# Replacements in a nanobody against a bacterial nuclear transport factor 2 family protein

The starting design was a nanobody that lay across the strands of its target, a bacterial nuclear transport factor 2 family protein, using all three complementarity-determining regions (CDRs). Every structure and effect on binding described here came from computation, not experiment.

Target sequence: MKTLEQQIQDLTDREEIKELTAHYAHGVARGEGAKVAALFTDDGIFINRLNPNDPPQVVRGRAELDKFYGAIKRNTAVPCIHNHLINLAGDEATGTCSIEVRITRNKRSMIGSGYYEDHFRRENGRWKFVERNCTFFHFVPLLEGWAEKAAGTA

Starting nanobody: QVQLVESGGGMVQPGGSLRLSCAASGFTFSIHSMSWVRRAPGKGPEWVSYISFSGHTTIYADSVKGRFTISRDNAKNTLYLQMNSLKPEDTALYYCARGSATPNLKRAYWGQGTQVTVSS

Backbone model:
Amino acid sequence: MKTLEQQIQDLTDREEIKELTAHYAHGVARGEGAKVAALFTDDGIFINRLNPNDPPQVVRGRAELDKFYGAIKRNTAVPCIHNHLINLAGDEATGTCSIEVRITRNKRSMIGSGYYEDHFRRENGRWKFVERNCTFFHFVPLLEGWAEKAAGTA
Amino acid sequence: QVQLVESGGGMVQPGGSLRLSCAASGFTFSIHSMSWVRRAPGKGPEWVSYISFSGHTTIYADSVKGRFTISRDNAKNTLYLQMNSLKPEDTALYYCARGSATPNLKRAYWGQGTQVTVSS
Repeated sequence: MKTLEQQIQDLTDREEIKELTAHYAHGVARGEGAKVAALFTDDGIFINRLNPNDPPQVVRGRAELDKFYGAIKRNTAVPCIHNHLINLAGDEATGTCSIEVRITRNKRSMIGSGYYEDHFRRENGRWKFVERNCTFFHFVPLLEGWAEKAAGTA
Repeated sequence: QVQLVESGGGMVQPGGSLRLSCAASGFTFSIHSMSWVRRAPGKGPEWVSYISFSGHTTIYADSVKGRFTISRDNAKNTLYLQMNSLKPEDTALYYCARGSATPNLKRAYWGQGTQVTVSS
């Protein structure tokens, strides 16, 4: 049975984790790459699967994270996140949330829908990403959409 | 408190196969990503493979891609490495590690390792 203090800590932890994911989204949209990279542990990993038929993009460790996020430009990718589910286990946690993203790529308007699967750790009083794994159901040019191509596949 | 115990190593001829196991205890295995790392004689540690906490994502070093398969059984708190088409350059002490096994050794939890020797 959890004490009142443990219940308050759990609520605080859930709120801090949700804000961590929001700081990520805002940082990406604003081109604040150094701030986004700092949200990861030194051994952190970002995995991005835009196309299920291709190998995922993998960014592993402090040096690669700093380089990858440092290249993100303001107003190029604008993510919105929703539908958080969080499982706490002391100083560790897992979570998932939905992502919708609007990306400018090669002068084309791209729209993506998918989800994150995250592993979090509290280090020195702050929650950080140990792993952030992004998977897209759809990542297509806005003017083309996805429904016509998906209806007959399987 | 964290314990990682590797097993399944041995001596094998080139082209052979081995399956390594890593028994985990003292932490919640199912929420941690896991890695295999190896150390060949006279060399520093080399990352071999990674598996996400859910098992949905696996990643391999180029030197082992297509020959090695990482897997996990979260119900049994066990990590595996299936090694096929073994080569002499795969000879090393193999460790399982919690997380991505980056160079921050103070935070890495590694086992004692299991020896794999590939020679004719």

Residues are numbered sequentially along each chain, without an antibody scheme. In CDR1, Ile31 and His32 covered a patch formed by target Glu92, Thr94 and His119. In CDR2, Phe53 rested on target Thr94, Glu117 and Asp118, and Ile59 on target Ile47 and Val58, while Tyr50 and His56 hydrogen-bonded to target Glu131 and Glu117, respectively. In CDR3, Ser100 met target Arg60 and Thr102 met target Asp43.

Each mutant was made from, and compared with, the best design so far, called the parent sequence.

## p.Ile31Arg/p.Phe53Ile

This mutant, altered in CDR1 and CDR2, scored below the parent sequence. It could not be placed reliably on the target, so its contacts offered no explanation. Both original side chains had leaned on target Thr94, and either replacement may have disturbed that packing.

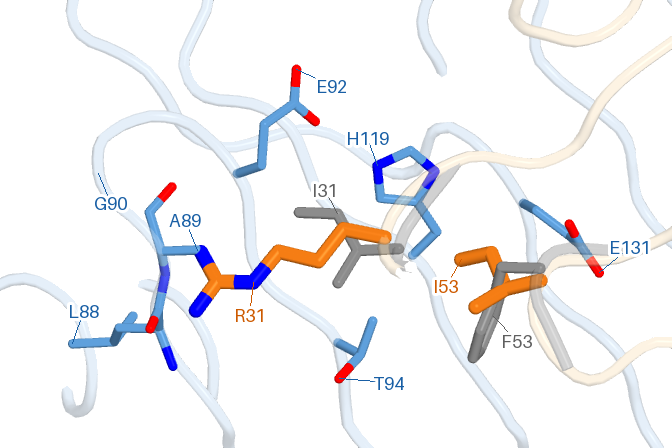
Replacements p.Ile31Arg/p.Phe53Ile overlaid on the earlier pose, with old side chains gray, new ones orange and target residues, including Glu92, Thr94 and His119, blue. These views use one predicted model apiece and draw its polar contacts as dashes; the text follows the consensus of the predictions, so the two can differ.

## p.Ser52Asn

With asparagine at CDR2 position 52, predicted affinity was far higher. Serine had made no consistent contact, whereas Asn52 hydrogen-bonded to target Glu117, and binder Thr57 now settled against target Asn133. The longer amide probably reached a carboxylate that the short hydroxyl could not. This mutant became the parent sequence.

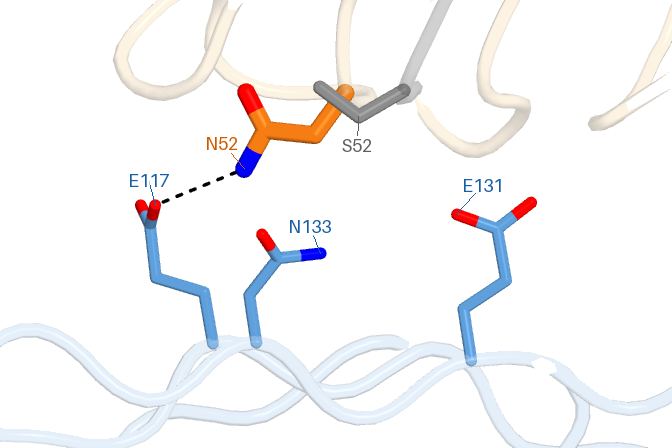
Replacement p.Ser52Asn beside target Glu117, Glu131 and Asn133.

## p.His32Phe/p.Thr102Phe

The mutant with new phenylalanines in CDR1 and CDR3 was predicted to bind more tightly. In the parent sequence, His32 touched target His119; Phe32 also reached target Glu92. Thr102 had rested on target Arg60, whereas Phe102 made a backbone hydrogen bond to it and covered target Val58, which binder Ile59 released. Broader nonpolar packing may explain the gain, though neither replacement was isolated. Both were carried forward.

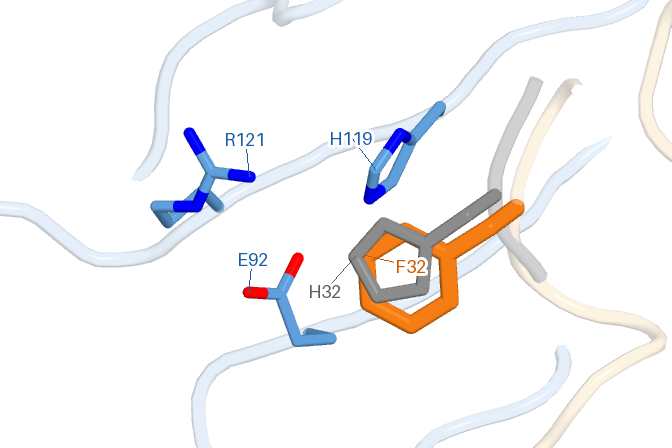
Replacement p.His32Phe with target Glu92, His119 and Arg121.

## p.Phe102Trp/p.Pro103Glu

Placing tryptophan and glutamate in CDR3 left predicted affinity about level. Trp102 spread over target Ile45, Val58 and Arg60 but lacked the earlier backbone hydrogen bond. Glu103 only grazed target Arg60 and Gly61, where proline had sat against the arginine. Gains and losses may have cancelled, and neither replacement was kept.

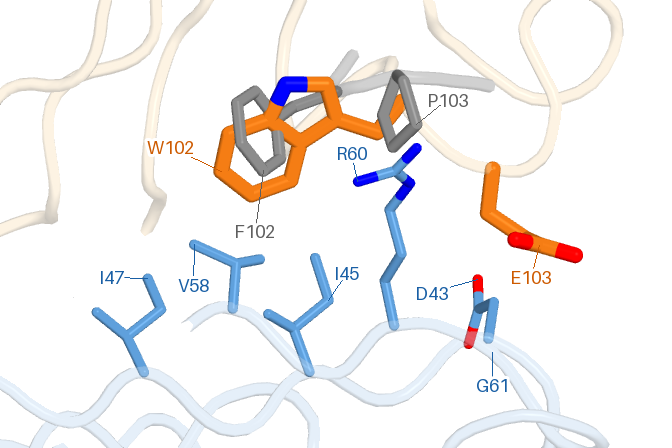
Replacements p.Phe102Trp/p.Pro103Glu near target Ile45, Val58, Arg60 and Gly61.

## p.Tyr50Lys/p.Ser54Thr

This CDR2 pair was expected to hurt binding and was dropped. Tyr50 had contacted target Ile47 and hydrogen-bonded to target Glu131; lysine offered only a salt bridge to the glutamate. Thr54 preserved serine's hydrogen bond to target Glu117, while binder Phe102 lost target Val58. The charge pair may have been a poor exchange for aromatic packing, although threonine could also have contributed.

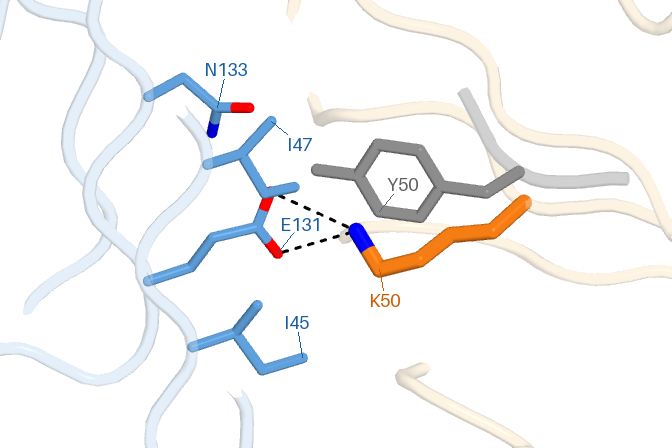
Replacement p.Tyr50Lys among target Ile45, Ile47, Glu131 and Asn133.

## p.Pro103Asp

Aspartate at CDR3 position 103 scored about level with the parent sequence, which was retained. Despite its complementary charge, it merely brushed target Arg60, proline's packing partner. Binder Arg107 gained a salt bridge to target Asp43, without net predicted benefit.

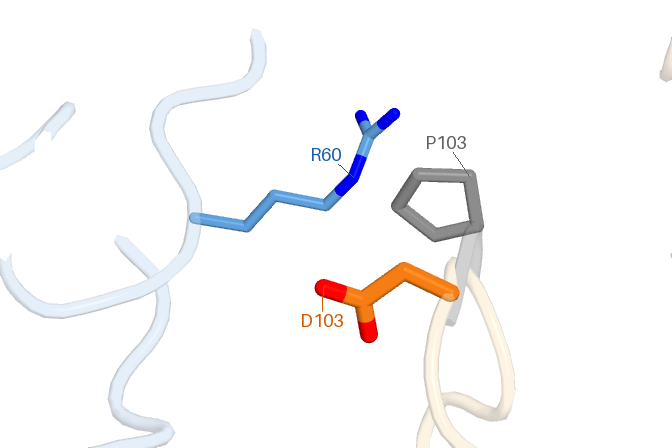
Replacement p.Pro103Asp beside target Arg60.

## p.Arg107Lys

Exchanging this CDR3 arginine for lysine made little difference to predicted binding. Arginine's marginal contact with target Asp43 disappeared, as did the packing of binder Phe102 against target Val58. Position 107 apparently contributed little in this pose, and arginine stayed.

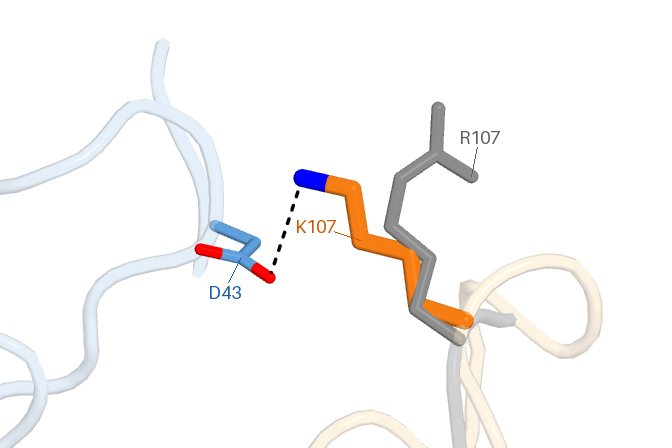
Replacement p.Arg107Lys near target Asp43.

## p.Ser33Tyr

With tyrosine at CDR1 position 33, the nanobody was predicted to bind far more weakly. Serine had hydrogen-bonded to target Glu131; the ring instead pressed against target Ile45 and Glu131. It probably crowded the carboxylate while depriving it of a polar partner. Serine was retained.

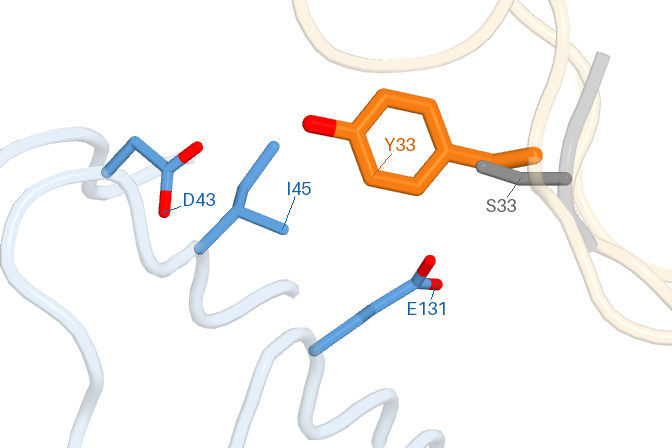
Replacement p.Ser33Tyr with target Asp43, Ile45 and Glu131.

## p.Phe32Tyr/p.Pro103Lys

Predicted affinity hardly moved with tyrosine in CDR1 and lysine in CDR3. Tyr32 stayed against target His119 and hydrogen-bonded to target Glu92, which phenylalanine had simply touched. Lys103 gave up most of proline's contact with target Arg60. The parent sequence stood.

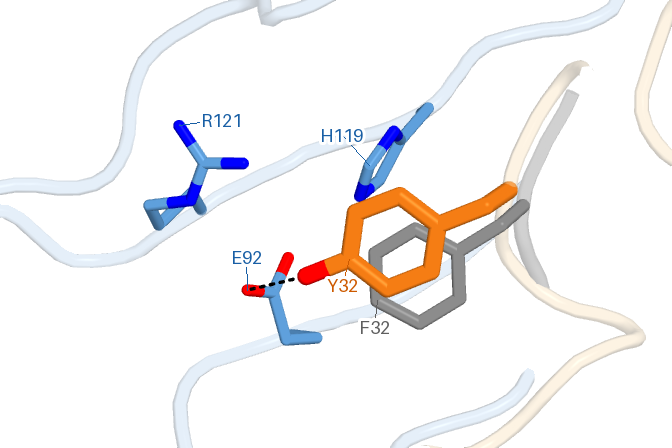
Replacement p.Phe32Tyr beside target Glu92, His119 and Arg121.

## p.Pro103Lys

On its own, this lysine scored about the same as the parent sequence and was not adopted. It traded proline's contact with target Arg60 for packing and a salt bridge with target Glu64. Surface salt bridges often add little because water competes for both charges, which may have applied here.

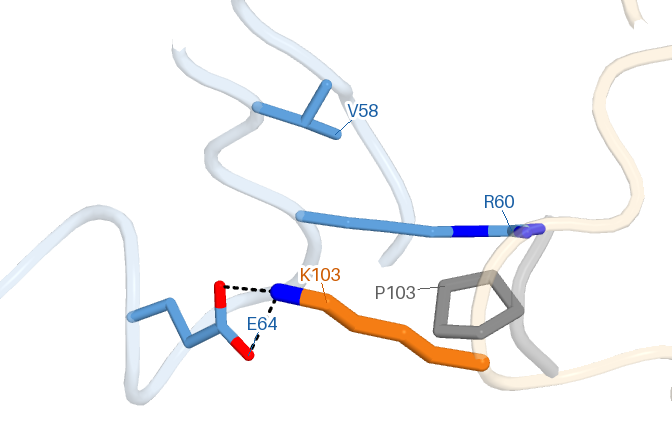
Replacement p.Pro103Lys near target Val58, Arg60 and Glu64.

## p.Ser30Asn/p.Ser33Gly

Replacing these CDR1 serines made the nanobody less likely to bind, by the model. Position 30 skimmed target Thr94 before and after, but Gly33 lost the hydrogen bond to target Glu131, and binder Phe102 left target Val58. Taken with p.Ser33Tyr, this suggested that the Ser33 hydroxyl mattered, although glycine was not tested alone. Both serines stayed.

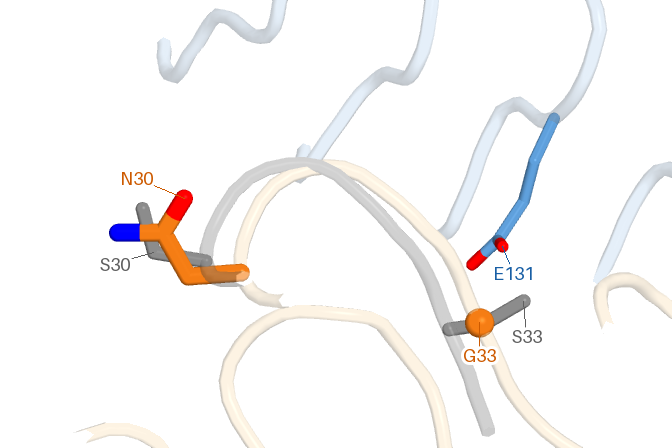
Replacements p.Ser30Asn/p.Ser33Gly with target Glu131.

## p.Phe53Met/p.Phe102Val

Removing these rings from CDR2 and CDR3 gave far lower predicted affinity. Met53 kept target Glu117 but lost Thr94 and Asp118. Val102 lacked both the packing against target Val58 and the backbone bond to target Arg60.

The pose also moved. CDR1 lost contacts with target Glu92 and Thr94, and although binder Arg98 gained a salt bridge to Glu92, binder Arg107 approached the like-charged target Arg121. One or both rings probably held the nanobody in register, and both were retained.

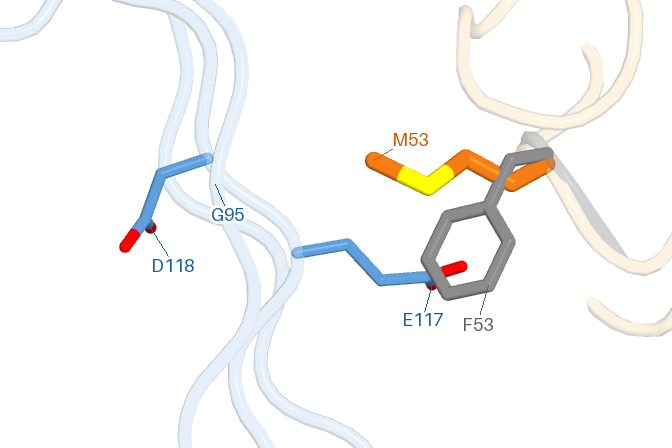
Replacement p.Phe53Met near target Gly95, Glu117 and Asp118, with the old binder overlaid on the new pose.

## p.Phe32Tyr/p.Thr57Ser

Together, these CDR1 and CDR2 replacements were expected to help binding. Tyr32 kept phenylalanine's packing against target Glu92 and His119 and added a hydrogen bond to the glutamate. Ser57 preserved the hydrogen bond to target Asn133 without threonine's packing. Tyr32 had brought no gain alongside Lys103, so serine or the combination may have mattered, but neither replacement was isolated. This mutant became the parent sequence.

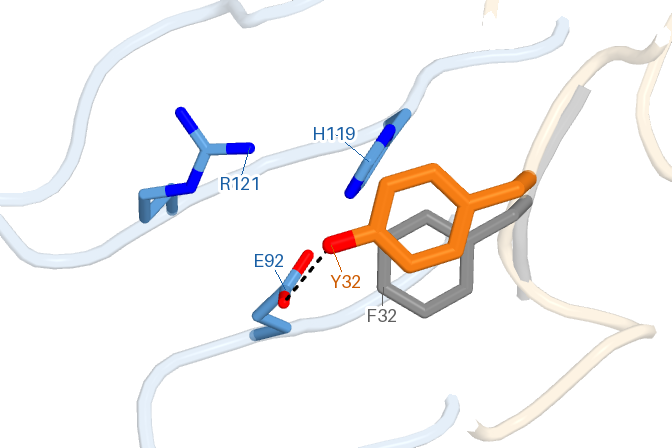
Replacement p.Phe32Tyr with target Glu92, His119 and Arg121.

## p.Ile31Val/p.Asn104Asp

Valine in CDR1 with aspartate in CDR3 left predicted binding essentially unchanged. Val31 lost target Glu92 but stayed against Thr94 and His119, adding a backbone hydrogen bond to the histidine. Asp104 touched target Arg60, as asparagine had. These conservative replacements seemed tolerated but were not kept.

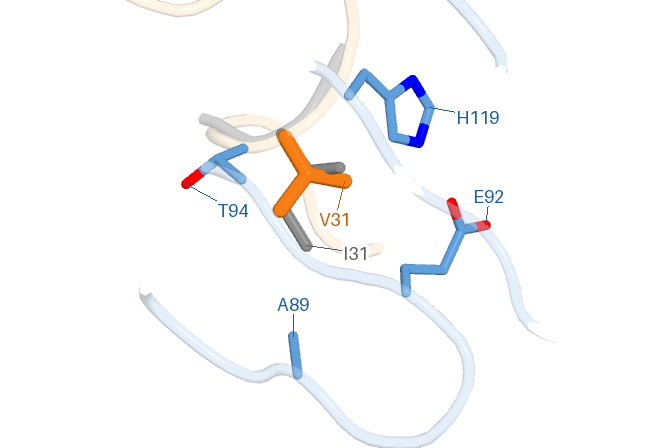
Replacement p.Ile31Val among target Ala89, Glu92, Thr94 and His119.

## p.Ile31Gln

Glutamine at CDR1 position 31 scored below the parent sequence. It hydrogen-bonded to the backbone of target Asn87 and still touched Thr94, but surrendered isoleucine's contacts with target Glu92 and His119. Binder Phe102 gained contact with target Arg60. A branched nonpolar side chain apparently fitted the CDR1 patch better, and isoleucine stayed.

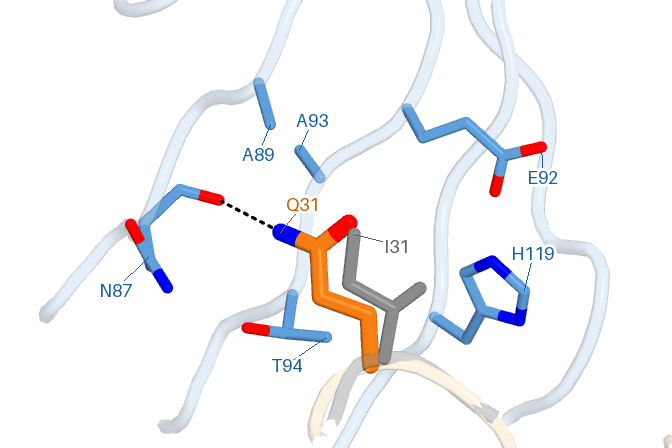
Replacement p.Ile31Gln near target Asn87, Glu92, Thr94 and His119.

## p.Pro103Lys/p.Asn104Asp

Introducing adjacent opposite charges into CDR3 had no clear effect on predicted affinity. Both original residues had rested against target Arg60, and neither new one found a lasting partner, suggesting that those contacts were dispensable. The parent sequence was unchanged.

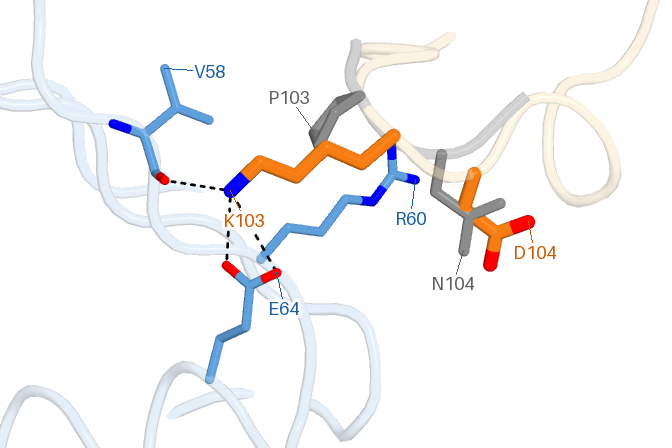
Replacements p.Pro103Lys/p.Asn104Asp with target Val58, Arg60 and Glu64.

## p.Ile31Gln/p.Tyr32Phe

This CDR1 double mutant was predicted to bind more weakly and was set aside. Gln31 again bonded to the backbone of target Asn87, touching Ala93 and Thr94 but leaving Glu92 and His119. Phe32 kept its packing but lost the hydrogen bond to target Glu92. Because glutamine alone had scored lower, any added cost of phenylalanine remained uncertain.

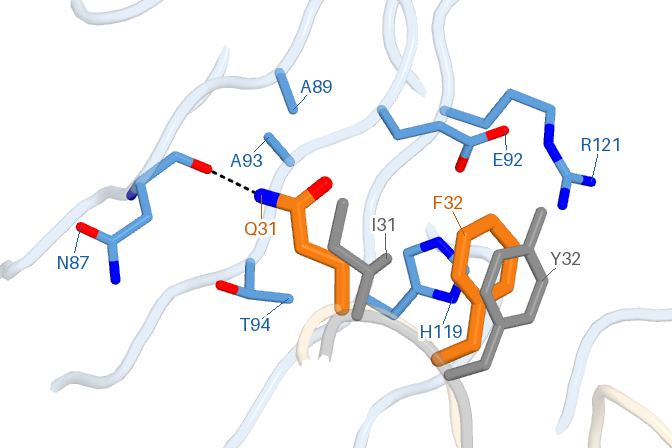
Replacements p.Ile31Gln/p.Tyr32Phe near target Asn87, Glu92, Ala93, Thr94 and His119.

## The final design: p.His32Tyr/p.Ser52Asn/p.Thr57Ser/p.Thr102Phe

The best design carried these four replacements and scored far above the start, with a confidently predicted interface.

Final nanobody: QVQLVESGGGMVQPGGSLRLSCAASGFTFSIYSMSWVRRAPGKGPEWVSYINFSGHSTIYADSVKGRFTISRDNAKNTLYLQMNSLKPEDTALYYCARGSAFPNLKRAYWGQGTQVTVSS

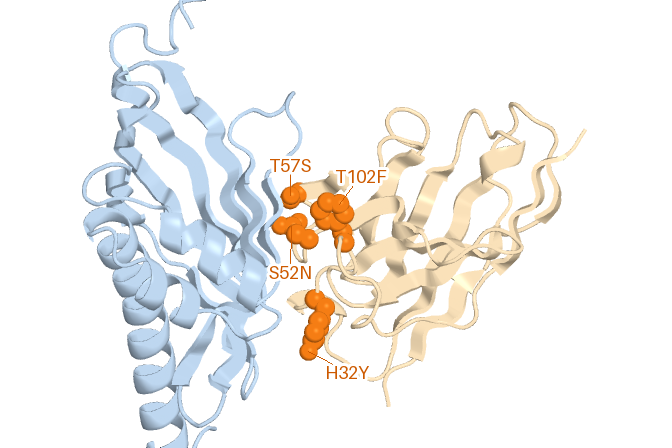
The whole final complex, with the target pale blue, the binder pale orange and side chains that differ from the start as orange spheres.

## What this target wants from a binder

The predictions favored neutral hydrogen-bond donors facing the target's acidic strands. Binder Asn52, the one isolated large gain, joined Ser54 and His56 around target Glu117. Binder Ser33 and Tyr50 served target Glu131, Tyr32 met target Glu92, and Ser57 bonded to target Asn133.

Around this network, the model preferred nonpolar packing: a branched side chain at binder position 31, and rings at 50, 53 and 102 against target Ile47, Thr94 and Val58, respectively. Binder positions 103, 104 and 107 tolerated the charged replacements tried, without benefit.

The predictions argued against bulk at binder position 33 and glutamine at 31. On the less direct evidence of paired replacements, they also disfavored glycine at 33 and removing the rings at 50, 53 and 102, even where a new salt bridge formed.